Designing a minibinder against a YCII-related protein

The target is a YCII-related domain-containing protein from Gammaproteobacteria, and the sequence used may be a single domain of it.

Target sequence: MPQYLITIFRSQGFDPARSVDAAMSQAIDVLNQEMIDAGIRIYVGGLMPPATARSIRCGDDGTITPATGTYLATNEYIDGLWVIEAADADVAEAWGRKAALACRASVEVRPFYI

The binder is an 88-residue helical miniprotein.

Starting design: MSEEEIIKEVKEFVEEKVEVFADEDDPEEVEFLKKIGKELGEEFLKELKKAKNEEELEEIFEIQEQIVVGKLMNFAREFRFEKRKRER

Structure prediction before any mutation:
């Protein structure tokens, strides 16, 4: 069955100490159990804060430039992900909508080549 | 803030978040998250000692708070998954 990446995005103003509560944790737990019961969850992972990231930029000439923080310096950053199986993009998008609601976050759903 | 006050504040924050994420009706989960919380609190204090000034102290404090919350939530999820798997 085709595989899909669901990525969870947070804005730079997101503060887990204030915004992540028992209700959000429970909603995410329920969604994870639904995915497991459906037999389609391949992987789930929450990511450490963006300040813990190490970026390695490779220039066109092969020059390597390391940096602290996320690779893209944008308003949003990746906070977590699922890898799931789904029959098609519409089914995968339906899971993505549930993930967005459970996490109170924007998501991107993108297929793997294989 | 004194070293003693920082230690107290870190301990209280971690204990509060354990209570937020642990299923109080599952004593085994509560005990597991308390152990994780203790380890997180120790690392929190270790990281704060690296601060060279007040600005760095505040930055580290905020990062460590995020780590505590994220890890407790994710460890609670994995504990529940593993427990359900064993009880089937």
């Amino acid at each position: 069955m085709p595989q899909y990446l669901i990525t969870i995005f947070r804005s730079q103003g997101f503060d887990p100490a204030r915004s992540v509560d028992a209700a959000m944790s429970q909603a995410i737990d329920v969604l994870n159990q639904e995915m497991i019961d459906a037999g389609i969850r391949i992987y789930v992972g929450g990511l450490m804060p963006p300040a813990t990231a190490r970026s390695i930029r490779c220039g066109d000439d092969g020059t390597i430039t390391p940096a602290t923080g996320t690779y893209l310096a944008t308003n949003e950053y990746i906070d977590g992900l699922w890898v799931i199986e789904a029959a098609d993009a519409d089914v995968a998008e339906a899971w993505g909508r549930k993930a967005a609601l459970a996490c109170r976050a924007s998501v991107e759903v993108r297929p793997f080549y294989i | 803030m004194s070293e003693e006050e920082i230690i107290k504040e870190v301990k209280e924050f971690v204990e509060e978040k354990v209570e937020v994420f642990a299923d109080e009706d599952d004593p085994e989960e509560v005990e597991f998250l308390k152990k994780i919380g203790k380890e997180l609190g120790e690392e929190f204090l270790k990281e704060l000692k690296k601060a060279k000034n007040e600005e760095e102290l505040e930055e580290i404090f905020e990062i460590q708070e995020q780590i505590v919350v994220g890890k407790l939530m994710n460890f609670a999820r994995e504990f529940r998954f593993e427990k359900r798997k064993r009880e089937r």

The site is a mostly helical stretch of the target from Asp15 to Ile36, together with a nearby segment from Leu47 to Thr52. The binder faces it with its first and third helices. All structures and binding outcomes here are computed, not measured. Each design is made from the best design so far and compared with it, and all replacements are in the binder.

What does R77K + R84Y do to the starting design?

Prediction: It ranks far worse, with no reliable pose. In the starting design, Arg77 lies against target Val44, near the like charge of target Arg41, while Arg84 forms a salt bridge with target Asp29 and a hydrogen bond to Gln33. Tyrosine cannot keep that bridge, though either replacement could be responsible.

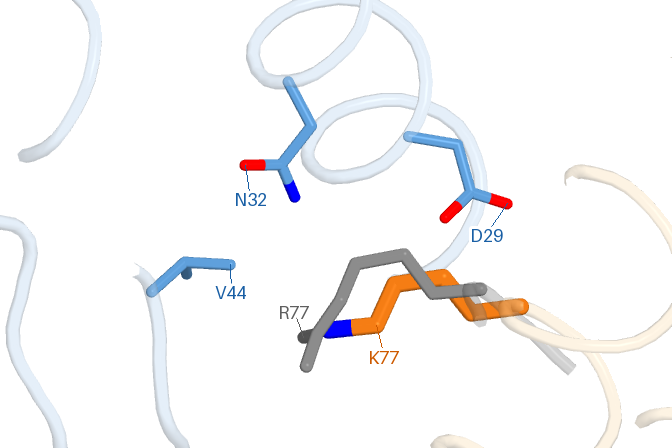
R77K near target Asp29, Asn32 and Val44, with the old side chain gray, the new one orange and target residues blue. Only one of the repeated predictions is pictured each time, with dashes for its possible hydrogen bonds; some don't hold up in repeat predictions, and the text doesn't count them.

How does V20F + I63Y fare?

Prediction: The modelled interaction gets weaker, and the binder's placement becomes uncertain. Binder Val20, in the first helix, rests on target Asp21 and Ala22, and Ile63, in the third, on target Ala51. Aromatic rings may be too bulky at one or both spots.

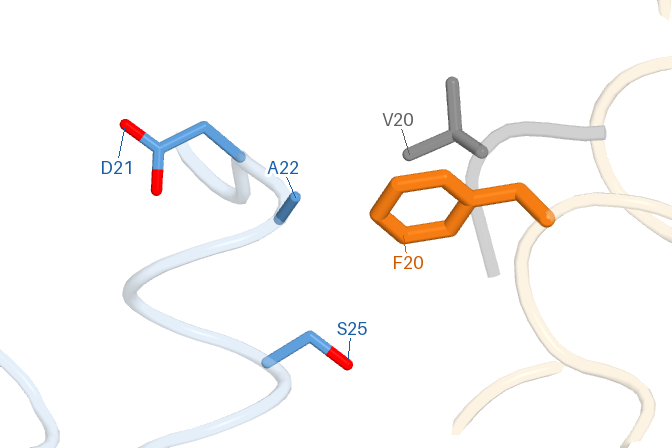
V20F with target Asp21, Ala22 and Ser25.

What follows from K17N + R84Q?

Prediction: This design ranks far worse and has no dependable pose. Binder Lys17 normally hydrogen-bonds to the backbone of target Ala17, which the shorter asparagine may not reach. Glutamine at 84 can form hydrogen bonds but has no charge to pair with target Asp29.

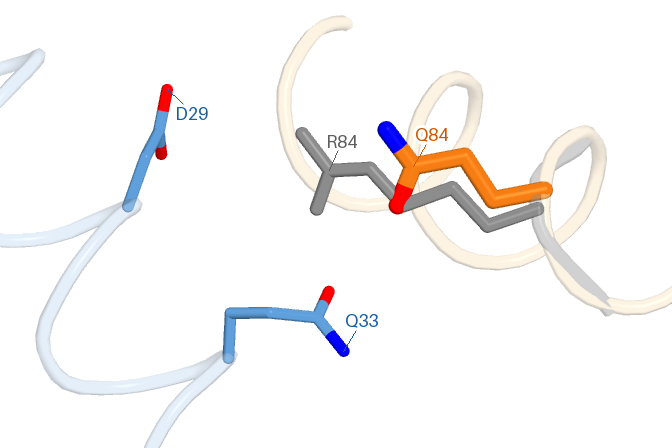
R84Q beside target Asp29 and Gln33.

What happens with E65I + V69Y?

Prediction: The modelled interaction gets much weaker, leaving the pose unresolved. Binder Glu65 only grazes target Ala17, whereas Val69 nestles against target Pro16 and Val20. Crowding by tyrosine is a plausible cause, although its effect is not isolated.

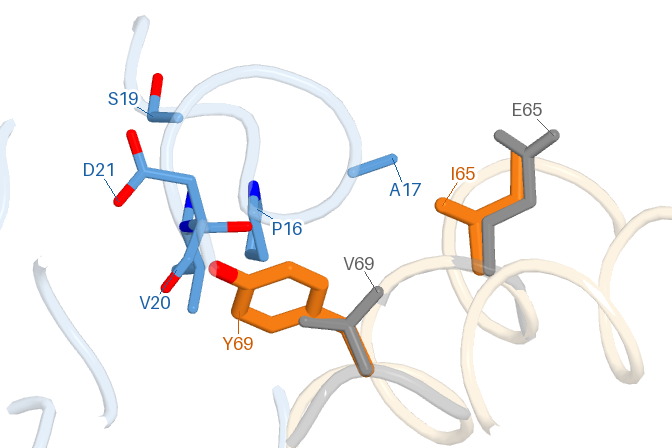
V69Y and E65I laid onto the earlier pose, near target Pro16, Ala17 and Val20.

How does F81M + R84P compare?

Prediction: It ranks worse, without a trustworthy pose. Methionine replaces the binder ring that leans on target Ile36. Proline removes the charge facing target Asp29 and may also distort the end of the third helix.

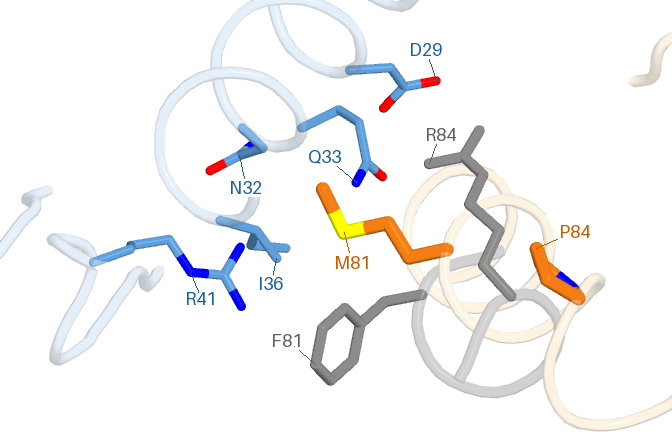
F81M and R84P near target Asp29, Gln33 and Ile36.

What does R84L do alone?

Prediction: The modelled interaction weakens, and no clear pose emerges. Leucine suits a helix but can neither pair with target Asp29 nor hydrogen-bond to Gln33. This single replacement suggests that the arginine's polar contacts matter, consistent with every other change at 84.

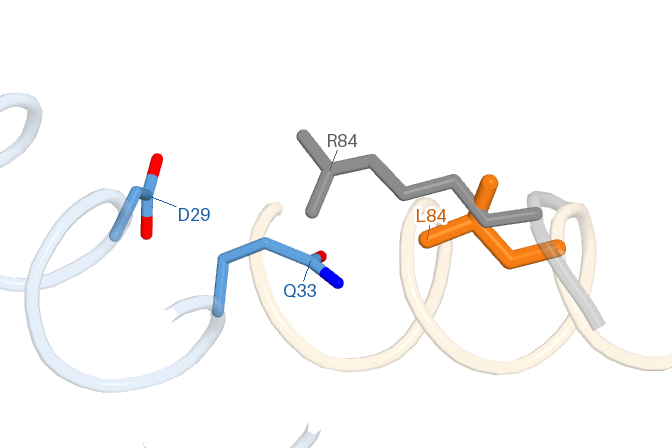
R84L with target Asp29 and Gln33.

Where does I67R + E78Q rank?

Prediction: Far worse, with the binder's position in doubt. Binder Ile67 sits on the nonpolar target pair Met48 and Pro49, probably a poor place for a charge. Binder Glu78 has no lasting target contact, making I67R the likelier cause.

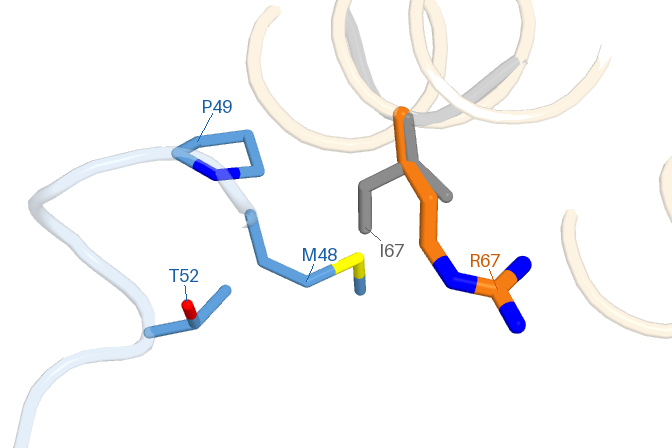
I67R laid onto the earlier pose, beside target Met48, Pro49 and Thr52.

What comes of K11E + V20A + E43L + M73A?

Prediction: The modelled interaction is much weaker, and the pose is unreliable. Binder Lys11 and Glu43 make no regular contact with the target. The alanines trim binder Val20 and Met73, the latter lying against target Val20, Ser25 and Ile28. Lost packing could matter in this background, but the four effects cannot be separated.

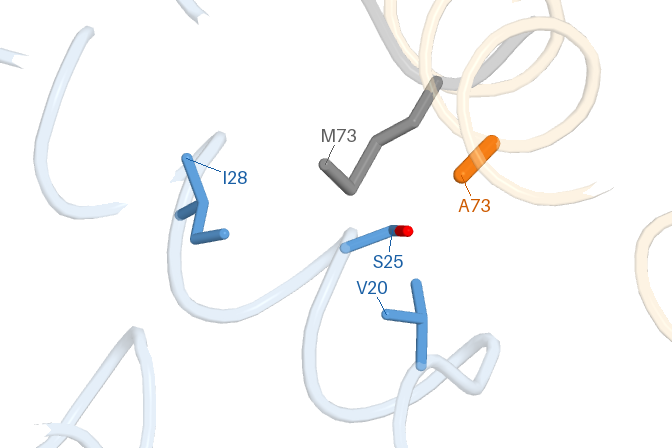
M73A with target Val20, Ser25 and Ile28.

How does F21L + I67L + V69R + N74V turn out?

Prediction: It ranks far worse and finds no convincing pose. Binder Phe21 covers target Val20 and Ser25, Ile67 meets target Met48 and Pro49, and Asn74 just brushes target Gly46. The sharpest chemical change puts arginine at 69, against nonpolar target Pro16 and Val20, but any of the replacements may contribute.

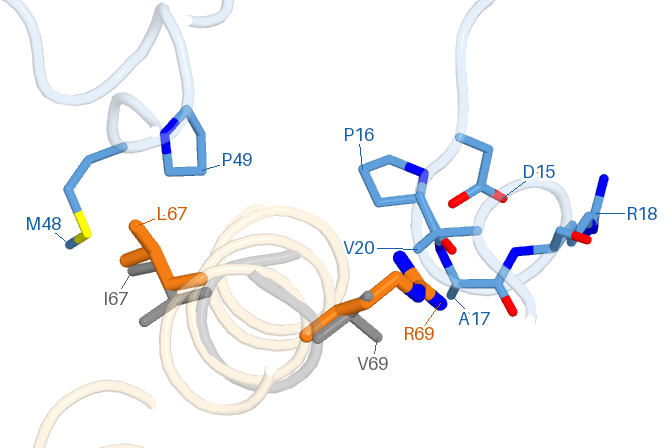
I67L and V69R laid onto the earlier pose, near target Pro16, Val20, Met48 and Pro49.

What is the effect of A76M?

Prediction: The modelled interaction gets much stronger, and this becomes the best design so far. Binder Ala76, in the third helix, has no persistent target contact, while methionine just reaches target Ser25. The longer side chain may fill space at the interface, but so light a touch does not explain the size of the gain.

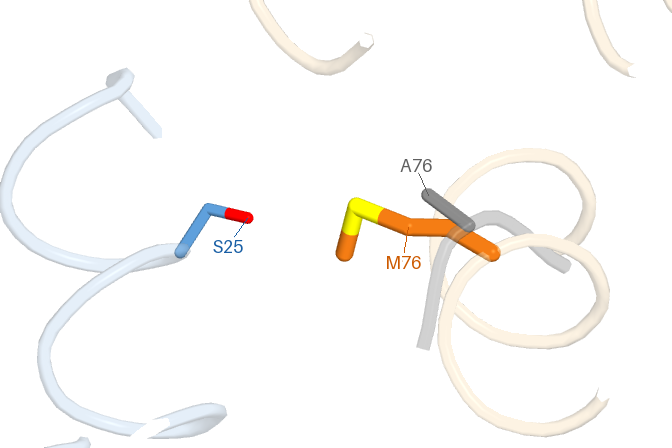
A76M beside target Ser25.

With Met76 in place, what does L57F + I63T + G70L + M73A do?

Prediction: It ranks better, and all four replacements are carried forward. Binder Leu70 lies against target Pro16 and Pro49, where glycine made no stable contact. Thr63 meets target Pro49 instead of Ala51, and Phe57 stays off the interface. Ala73 gives up methionine's packing on target Val20 and Ser25 but makes a backbone hydrogen bond to Ser25.

Elsewhere, binder Met76 settles onto target Ser25, and Phe21 gains target Asp21 and Ala22. Binder Arg77 is no longer close to target Arg41, while Phe13 loses target Ala17 and binder Val20 loosens from target Ala22. Leu70's nonpolar packing and the relief of charge repulsion may both help, but no replacement can be credited alone. M73A also appeared in a design that ranked far worse, so its context seems to matter.

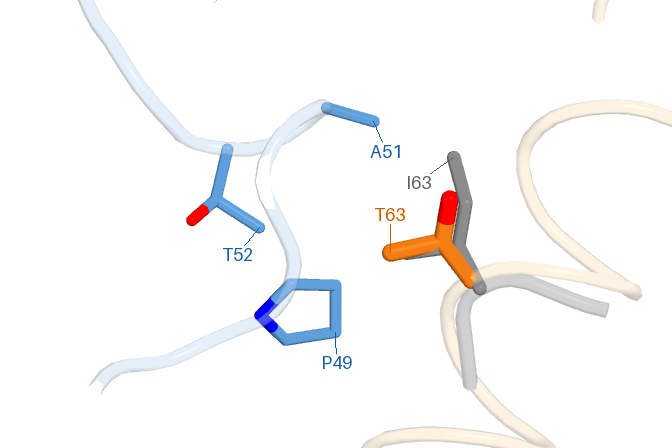
I63T with target Pro49, Ala51 and Thr52.

What happens on introducing A73P + R77Y?

Prediction: The ranking is far worse, with no secure pose. Proline in mid-helix may disrupt the backbone through which binder Ala73 bonds to target Ser25. Binder Arg77 now also hydrogen-bonds to Ser25 and lies along target Ile28 and Asp29, an arrangement a rigid ring is unlikely to reproduce.

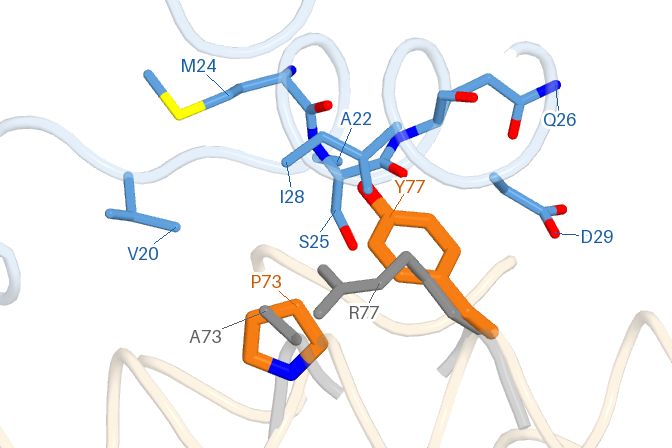
R77Y and A73P laid onto the earlier pose, near target Ser25, Ile28 and Asp29.

How does the single replacement V69Q fare?

Prediction: The modelled interaction gets much weaker, and the pose becomes doubtful. Binder Val69 fits against target Pro16, Ala17 and Val20, all nonpolar. Glutamine is longer and polar, so this spot seems to favor a compact hydrophobic side chain, which also fits the tyrosine and arginine results.

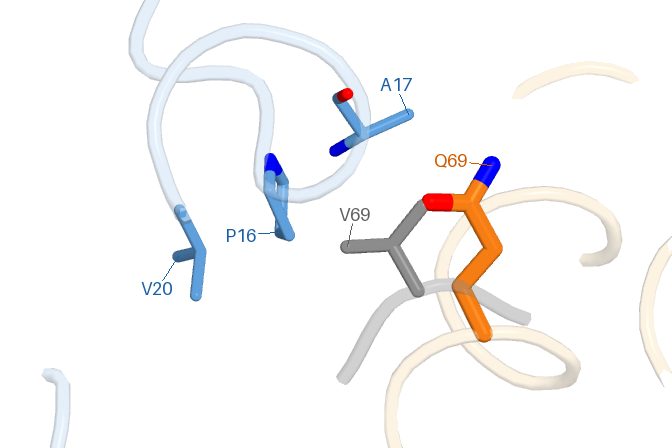
V69Q with target Pro16, Ala17 and Val20.

And K71Q?

Prediction: It ranks about the same and is not adopted. Lysine and glutamine both rest on target Met48, suggesting that this contact uses the side chain's carbon stem and does not need a charge.

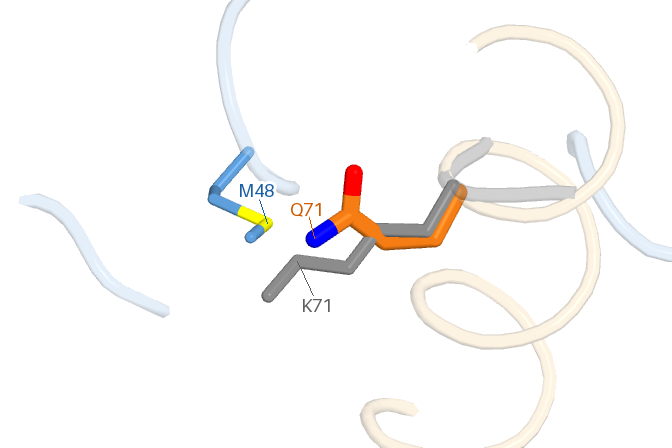
K71Q beside target Met48.

What results from E65D + L70R + K71Y + A73V?

Prediction: The modelled interaction is far weaker, with no settled placement. Arginine brings charge to where binder Leu70 meets target Pro16 and Pro49, and valine adds bulk where Ala73 approaches target Ser25. Either could hurt, as could the ring beside target Met48 or the shorter acid near target Ala17.

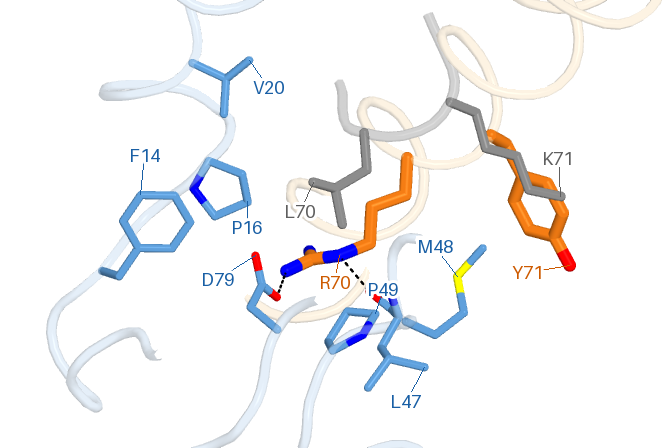
L70R and K71Y near target Pro16, Met48 and Pro49.

What does T63F change?

Prediction: The design ranks worse. Phenylalanine keeps threonine's contact with target Pro49 and adds Thr52, but binder Lys71 loses target Met48. The ring may nudge the helix away from its best fit, in keeping with the earlier design containing I63Y.

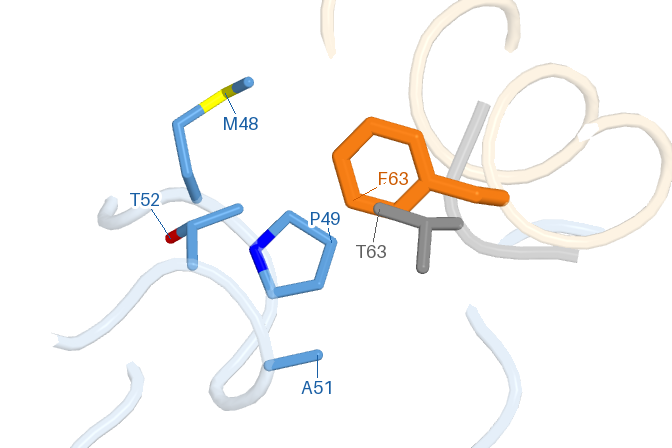
T63F with target Met48, Pro49, Ala51 and Thr52.

How does F21G + R77E compare?

Prediction: It ranks far worse, and its pose cannot be trusted. Glycine removes the binder ring spanning target Val20, Asp21, Ala22 and Ser25, and may loosen the first helix. Glutamate at 77 would place a negative charge beside target Asp29. Either could account for the loss.

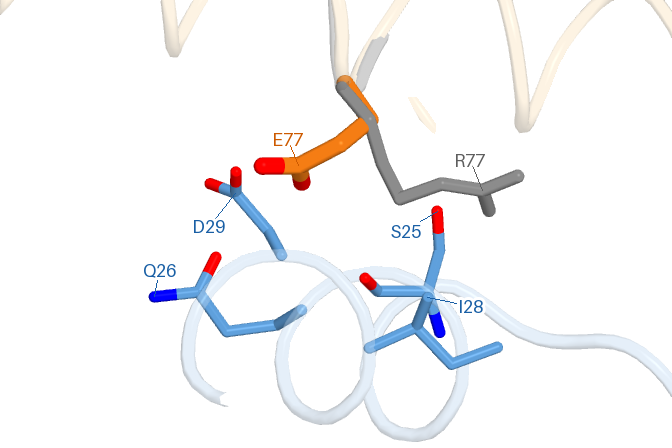
R77E laid onto the earlier pose, near target Ser25, Ile28 and Asp29.

What does V20A + K71Q do?

Prediction: The modelled interaction gets stronger, and both replacements are kept. Binder Ala20 only skims target Ala22, as valine did, and Gln71 stays on target Met48, while binder Phe21 loses target Ser25. Since K71Q alone made little difference, V20A probably supplies the gain, by itself or together with Gln71. The contacts do not show why, and V20A did appear in an earlier combination that ranked far worse.

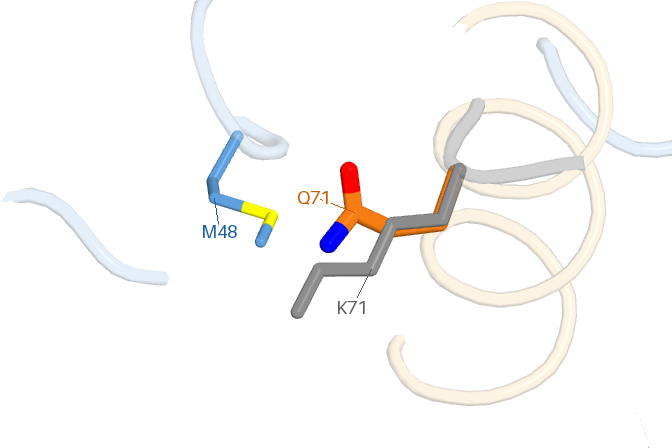
K71Q with target Met48.

This last design is the best overall. It carries V20A + L57F + I63T + G70L + K71Q + M73A + A76M, ranks far better than the start, and has a confidently predicted interface.

Final design: MSEEEIIKEVKEFVEEKVEAFADEDDPEEVEFLKKIGKELGEEFLKELKKAKNEEEFEEIFETQEQIVVLQLANFMREFRFEKRKRER

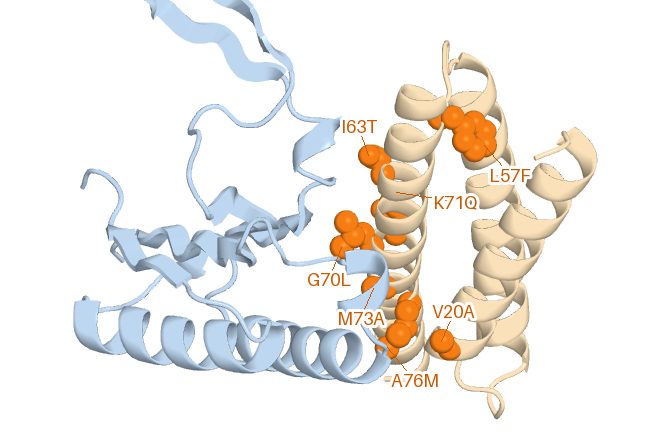
The final complex, with the target pale blue, the binder pale orange and side chains that differ from the start as orange spheres.

Against this target, the predictions favor a third helix that is largely nonpolar along one stretch and positively charged toward its end. Binder Val69, Ile67 and Leu70, supported by Gln66, cover the patch formed by target Pro16, Ala17, Val20, Met48 and Pro49. The evidence for a compact hydrophobic side chain is clearest at 69. Threonine is preferred to phenylalanine at 63, and either lysine or glutamine serves at 71.

Further along, the predictions favor binder Met76 at target Ser25 and Gln26, with Ala73 accommodated beside it and Phe81 on target Ile36. Binder Arg77 and Arg80 hydrogen-bond to target Ser25 and Gln26 respectively, and Arg84 supplies the positive charge for target Asp29 and a hydrogen bond to Gln33. On the first helix, the favored design keeps Lys17 and Phe21, with a small residue at 20.

The predictions argue against a polar side chain at binder position 69, a large ring at 63 and loss of the charge at 84. Less certainly, because these came only in combinations, they also discourage arginine on the nonpolar patch, an acid facing target Asp29 and proline in the third helix.